Learning to design a minibinder against LL-diaminopimelate aminotransferase

The target is LL-diaminopimelate aminotransferase, possibly a single domain of it: MTTLFNGASNIAQYGGMAALEDEGLAEMKSLVPYYMENAAIIKKALDAKGLKTCGGINAPYVWAHFPGRKSWDVFSEILEKCQIVTTPGSGFGPAGEGFIRFSAFGHREDFSEAVKRLESL

The starting design is a 71-residue minibinder: PSAREILKMNYQKMIDRQIKIMKKRGFSEDFIKEHYDYMKGQMEIIYDELYEFRKEVKGDGDEDEDEEDDN

The two are predicted to dock like this:
């Protein structure tokens, strides 16, 4: 009943949620430690693949650099195989090519599954 | 057009492309709308994050000091 609403898109917008009521922001902050653990799971998988990563420290987002790959190719692969919508860095110009941003908002089970799928890439 | 206007245009094109791909893959209209609404307000935040990370990956904005080695 709740799989699509486990915070992937709506709670992943806690920066955009800053335009919401203070109560909504406070509730989101109480879940931050949980989402930071998800971020550590994703970051660990990306690090194990030898990718340079950043983030997952102050907010549940992790950037990764995929040298030699187009951001949009990586976007499509991650979406297809891990069912995670990412942000392709090339959307900000050629300087962002090869960069991808992951959101760690969501259920722990979904991120554990994403790690398994990332490992098989 | 200013650099900021070009950035906004490229960012909007990126969002449009994301949505097109999500529709082809059968994502619900509700999920796609939530994604769009989120992305509309995030350009500068995400850009700043990318810019700072790119500096760490590249060093000083060039490919790994390639010009330094050529010099």
């Amino acid at each position: 009943m709740t799989t699509l609403f486990n915070g992937a898109s709506n709670i992943a917008q806690y920066g955009g949620m800053a335009a919401l009521e203070d109560e909504g922001l406070a509730e989101m902050k109480s879940l931050v430690p949980y989402y930071m653990e998800n971020a550590a799971i994703i970051k660990k998988a990306l690090d194990a693949k030898g990718l340079k990563t950043c983030g997952g420290i102050n907010a549940p987002y992790v950037w990764a650099h995929f040298p030699g790959r187009k951001s949009w190719d990586v976007f499509s692969e991650i979406l297809e195989k891990c069912q995670i919508v990412t942000t392709p860095g090339s959307g900000f110009g050629p300087a962002g090519e090869g960069f991808i941003r992951f959101s760690a908002f969501g259920h722990r089970e979904d991120f554990s599954e994403a790690v398994k799928r990332l490992e098989s890439l | 057009p200013s650099a900021r206007e070009i950035l906004k245009m490229n960012y909007q094109k990126m969002i449009d492309r994301q949505i097109k791909i999500m529709k082809k893959r059968g994502f619900s209209e509700d999920f796609i709308k939530e994604h769009y609404d989120y992305m509309k307000g995030q350009m500068e935040i995400i850009y700043d994050e990318l810019y700072e990370f790119r500096k760490e990956v590249k060093g000083d904005g060039d490919e790994d000091e390639d010009e330094e080695d050529d010099n």

The site spans a helical stretch of the target bearing W72, F75 and L79, a central patch around F92, and strands presenting Y61, W63, H65, F99 and R101. The binder faces it with two helices, joined by a loop and followed by an acidic tail. Every structure and binding effect here is a model prediction, and none is an experimental finding.

Each round makes replacements in the parent sequence, the best design so far, and is compared with it. Replacement positions always refer to the binder.

Q: Round 1 makes F to L at position 53 and V to T at position 57. Should this variant bind better or worse than the parent sequence?

A: Far worse, by prediction, and it is set aside. In the parent's second helix, F53 lies across target K52 to C54, W63 to H65 and F99, while V57 also meets H65 and F99. The variant has no reliable placement. A smaller leucine and a more polar threonine probably cover this broad surface poorly, though their effects cannot be separated.

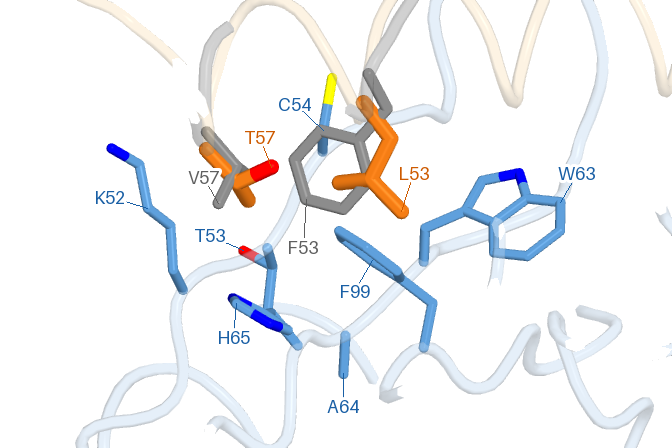
F to L at position 53 and V to T at position 57 near target W63, H65 and F99, with old side chains gray, new ones orange and target residues blue. The close-ups each come from a single predicted structure, whose polar contacts are dashed; a bond that most other predictions lack is treated as absent in the text.

Q: How do M to Q at position 43 and E to D at position 49, in round 2, alter recognition of the target?

A: Predicted recognition worsens greatly, so the parent stays. Binder M43 only grazes target F92, but E49 rests against target W63, hydrogen-bonds to it and forms a salt bridge with R101. Aspartate keeps the charge but is one carbon shorter and may not reach, although no trustworthy complex emerges to show this.

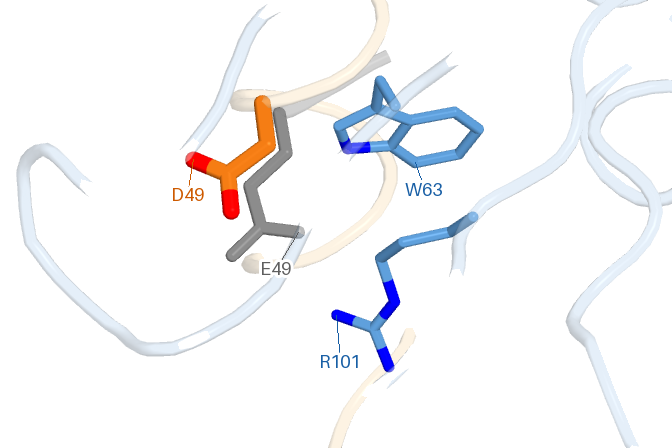
E to D at position 49 beside target W63 and R101.

Q: Would round 3, with Y to K at position 38 and V to Y at position 57, be preferred over the parent sequence?

A: No, the parent is predicted to bind better and is kept. Binder Y38 hydrogen-bonds to target Y61, whereas lysine finds no lasting partner. Tyrosine at 57 meets target C54 instead of H65 and F99. The binder shifts: its Q42 gains a hydrogen bond to target R101, but its I46 and E49 lose their packing on W63, and its Y47 leaves F92. The bulky new ring may be displacing the helix.

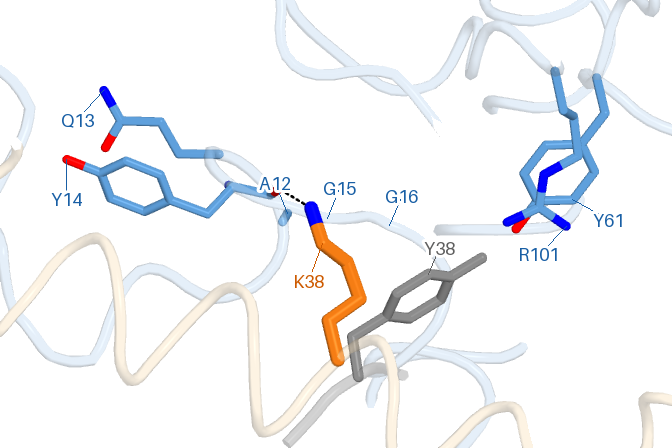
Y to K at position 38 near target Y61, R101 and the stretch from A12 to G16.

Q: Are R to I at position 17 and F to L at position 53, in round 4, tolerated without loss of predicted affinity?

A: No, the computed loss is large, and neither is kept. Binder R17, in the first helix, lies against target W72, a ring that suits arginine's long, flat-tipped side chain. Isoleucine is shorter, and leucine again removes the ring at 53. The resulting arrangement is too uncertain to interpret.

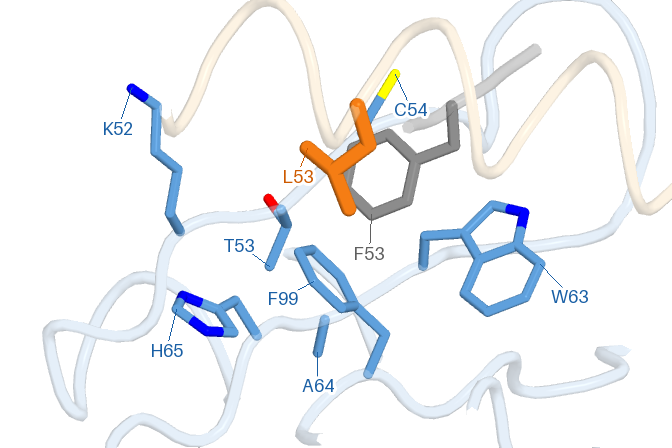
F to L at position 53 among target K52 to C54, W63 to H65 and F99.

Q: Should round 5, with R to Y at position 17 and Q to E at position 42, be expected to bind worse than the parent sequence?

A: Yes, it is predicted to be worse, and the parent stands. Tyrosine removes the positive charge beside target W72, while glutamate adds a negative one where binder Q42 has no regular partner. The variant cannot be placed with confidence, so the cause stays open.

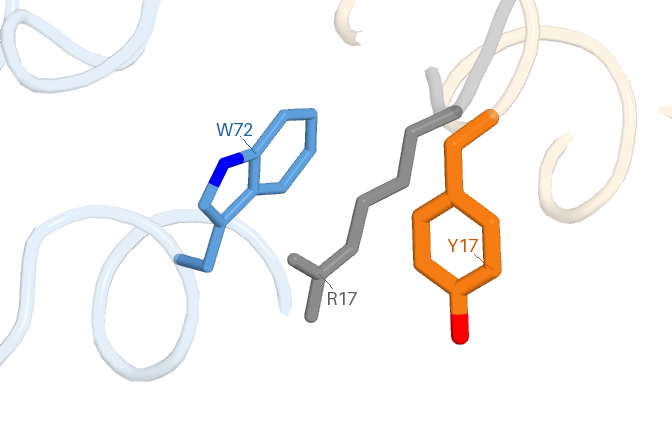
R to Y at position 17 beside target W72, with the variant overlaid on the parent's pose.

Q: Round 6 makes Q to E at position 18 and F to S at position 31. Is stronger or weaker binding expected?

A: Much weaker, and the variant is dropped. Binder Q18 nestles against target W72 and F75 and hydrogen-bonds to the backbone of T86. Glutamate has a similar shape, but brings a charge beside those rings and lacks the amide's hydrogen-bond donor. Binder F31 only brushes target S9 and V85, though it could also support the binder's fold. Without a dependable model of the complex, both explanations remain guesses.

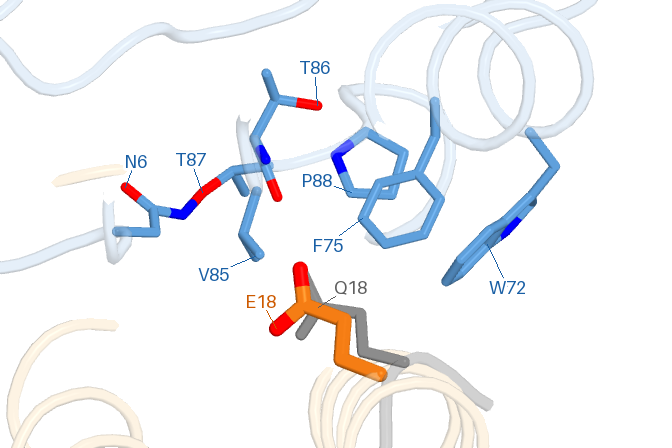
Q to E at position 18 near target W72, F75 and T86.

Q: What do F to D at position 27 and I to D at position 46, in round 7, do to recognition?

A: The prediction is a sharp decline, with no convincing bound arrangement, so the parent remains. Binder F27, in the connecting loop, covers target L79 and V85, and I46 sits against target W63, F92 and R101. Burying carboxylates on these largely nonpolar surfaces is probably costly, even with R101 nearby.

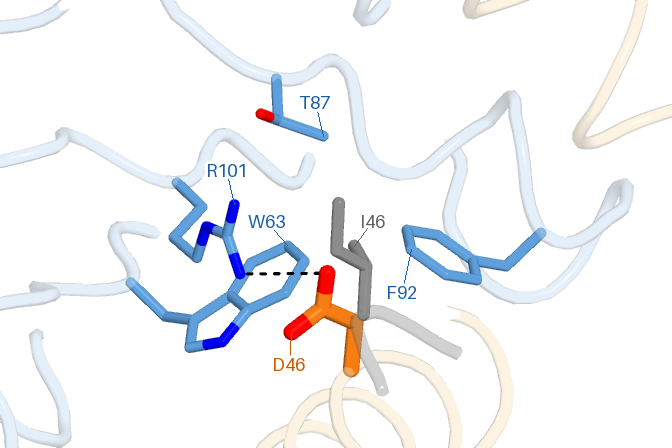
I to D at position 46 among target W63, T87, F92 and R101.

Q: Would round 8, with I to L at position 21 and D to S at position 66, be favored over the parent sequence?

A: Yes, it is predicted to bind better and becomes the parent sequence. Binder L21 lies against target W72 and F75, just as isoleucine does, and tail position 66 has no persistent contact either way. The contacts do not explain the gain. Leucine's greater preference for helices, or a less acidic tail, might contribute.

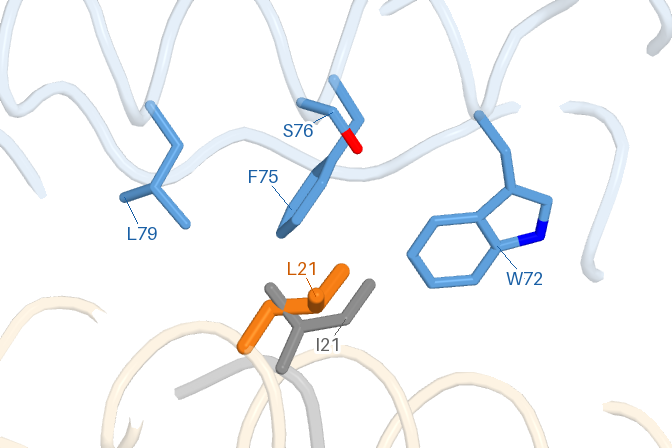
I to L at position 21 near target W72, F75, S76 and L79.

Q: Can round 9 make M to N at position 14 and L to F at position 21 without losing predicted affinity?

A: No, predicted affinity falls steeply, and both are discarded. Binder M14 reaches among target W72, T87, P88, G91 and F92, a niche that short, polar asparagine probably fills badly. Phenylalanine at 21 may also crowd target W72 and F75. The model offers no firm placement to distinguish these ideas.

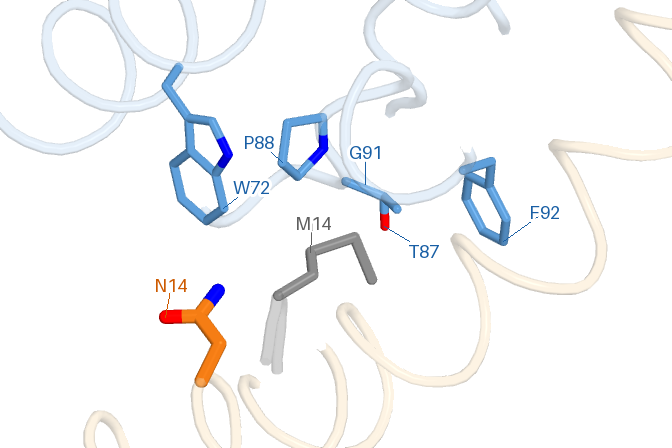
M to N at position 14 near target W72, P88 and F92, with the variant superimposed on the parent's pose.

Q: Should L to Q at position 21 and L to W at position 50, in round 10, weaken predicted binding?

A: No, it is about the same, and the parent is retained. Binder Q21 keeps target F75 but loses W72. Tryptophan at 50 retains leucine's contacts with target W63, F92, G96 and F99, and trades G89 for A95. Binder E49 also loses its hydrogen bond to W63. There seems to be room for a larger hydrophobic residue at 50, though a gain and a loss could be cancelling.

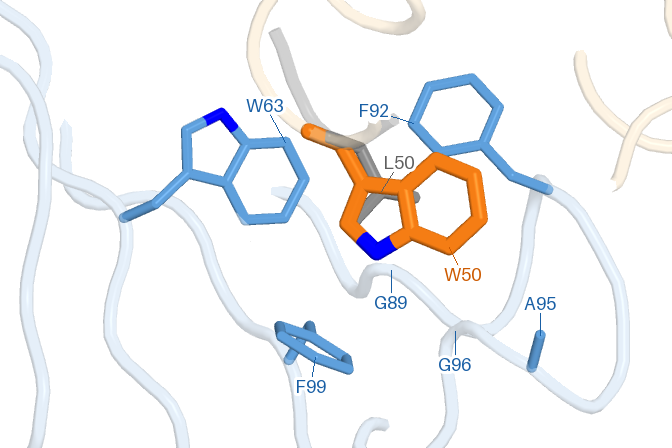
L to W at position 50 among target W63, F92, A95 and F99.

Q: Round 11 makes E to A at position 34 and Y to K at position 51. Does predicted binding rise or fall?

A: It rises, and this variant is the new parent sequence. In the second helix, E34 by now only skims target G7, whereas alanine settles against S9. Neither residue at 51 holds a target contact. Binder E49 gains packing against target Y61, while binder Y38 loses both its packing and its hydrogen bond there. A small side chain at 34 may let the helix sit more comfortably, but lysine could equally contribute.

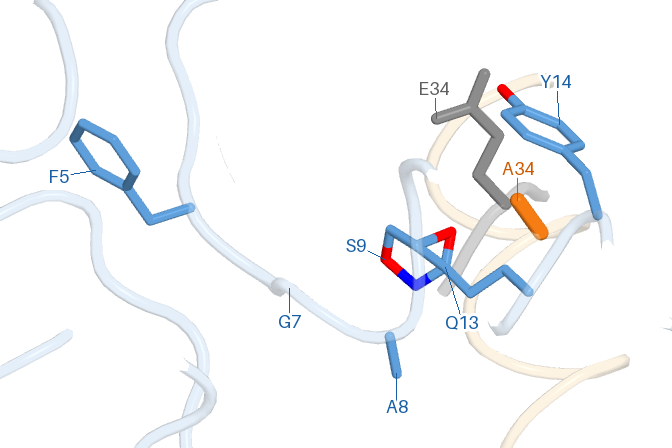
E to A at position 34 near target G7, A8 and S9.

Q: How does recognition respond to L to N at position 7 and H to V at position 35, in round 12?

A: It is predicted to deteriorate badly, so neither is carried forward. Binder L7 lies against target F92, and H35 has only a marginal contact with V85. Asparagine is likely a poor partner for the ring, and valine is not a strong helix former. The variant's position on the target is unresolved.

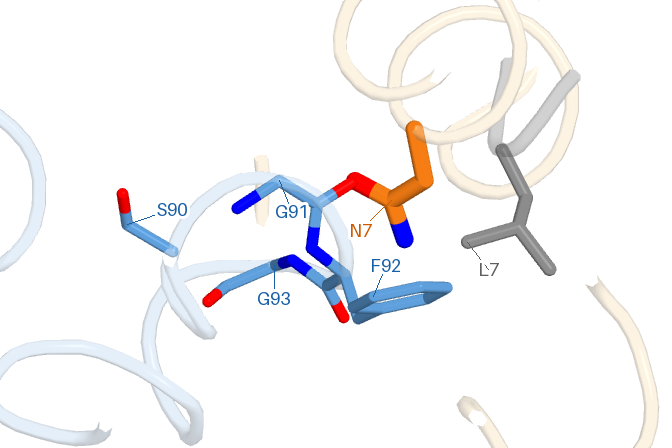
L to N at position 7 beside target S90 to G93, including F92.

Q: Would round 13, with F to V at position 27 and E to F at position 49, be chosen over the parent sequence?

A: No, the parent is predicted to bind far better and stays. Valine at 27 touches target T3 instead of L79 and V85. Phenylalanine at 49 holds no stable contact, giving up glutamate's packing on target Y61 and W63, its hydrogen bond and its salt bridge with R101. The binder moves, its I46 leaving W63 and R101 and its Y47 leaving F92. New contacts from binder Q18 to target P88 and binder Q42 to target Y61 apparently do not compensate.

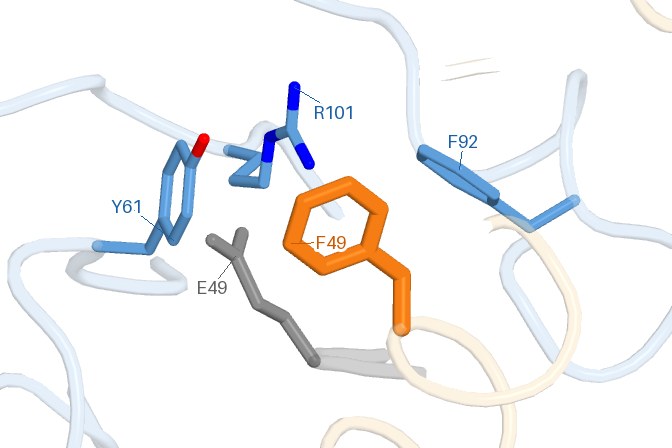
E to F at position 49 near target Y61, F92 and R101, with the parent overlaid on the variant's pose.

Q: Are Y to F at position 38 and F to L at position 53, in round 14, tolerated with predicted affinity intact?

A: No, the expected loss is large, and the parent is unchanged. No credible complex forms in the model. Binder Y38 now rests against target A12, and phenylalanine removes only its hydroxyl. Leucine at 53 has accompanied a large drop with each of three different partners, which points to that ring without testing it alone.

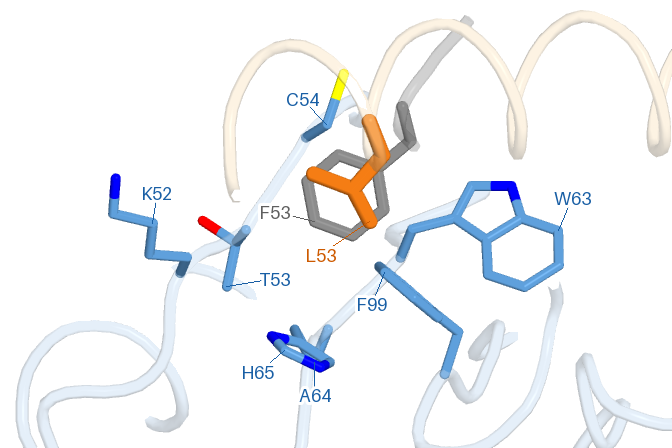
F to L at position 53 against target C54, W63, H65 and F99.

Q: Should round 15, with I to M at position 46 and E to L at position 65, be expected to bind worse than the parent sequence?

A: No, it should bind better, and it takes over as the parent sequence. Binder M46 keeps target F92 and R101 but gives up W63. In the tail, E65 has no steady partner, whereas leucine lies against target F92 and A95 and forms a backbone-to-backbone hydrogen bond with A95. A nonpolar residue plausibly helps the tail settle here, although flexible methionine may share the credit.

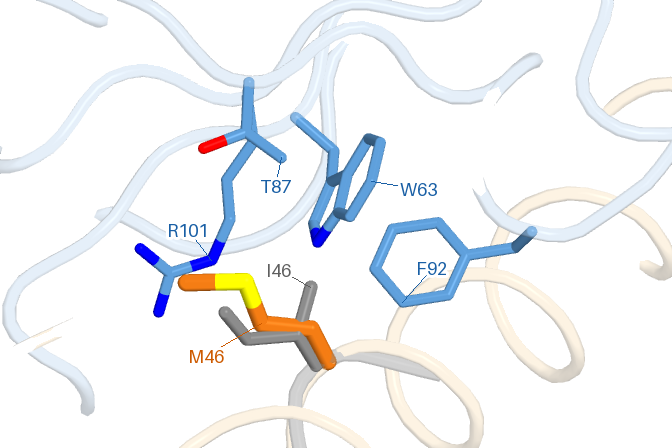
I to M at position 46 near target W63, T87, F92 and R101.

Q: Round 16 makes F to Y at position 27 and F to Q at position 31. Is binding expected to be better or worse?

A: Neither, it is predicted to be about the same, and the parent is kept. Binder Y27 still covers target L79 and V85, though not T3, and Q31 gives up phenylalanine's contacts with target T3 and N6. Binder M14 gains target F92, while binder L65 loses F92 and its hydrogen bond to A95. Keeping a ring at 27 may be what counts, and those tail contacts appear dispensable here.

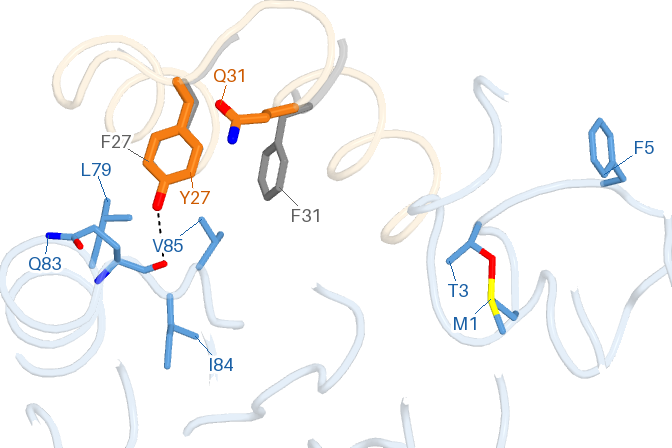
F to Y at position 27 and F to Q at position 31 near target T3, L79 and V85.

The best design overall comes from round 15: PSAREILKMNYQKMIDRQIKLMKKRGFSEDFIKAHYDYMKGQMEIMYDELKEFRKEVKGDGDEDLSEEDDN

It carries L21, A34, M46, K51, L65 and S66. Its interface is modelled with confidence, and it is predicted to bind far better than the starting design.

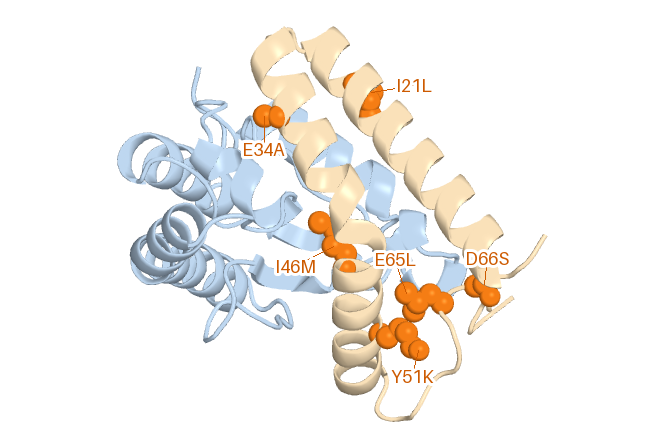
The final complex, with the target pale blue, the binder pale orange and side chains that differ from the start as orange spheres.

What this target wants, as the predictions have it, is broad nonpolar coverage with a few well-placed polar groups. Since replacements come in pairs, each preference is an inference. On the binder's first helix, the predictions favor hydrophobic L7 and Y11 against target F92, and M14, R17 and L21 around target W72, with neutral Q18 reaching the backbone of T86. Loop position 27 appears to need an aromatic ring over target L79 and V85.

On the second helix, they favor F53 and V57 over the target's strands, a full-length glutamate at 49 for target R101, and hydrophobic residues at 46 and 50. Alanine at 34, lysine at 51 and a less acidic tail with leucine at 65 accompany predicted gains. They argue against shrinking binder positions 27, 49 or 53, putting short polar residues at 7 or 14, and placing acids at 18, 27 or 46.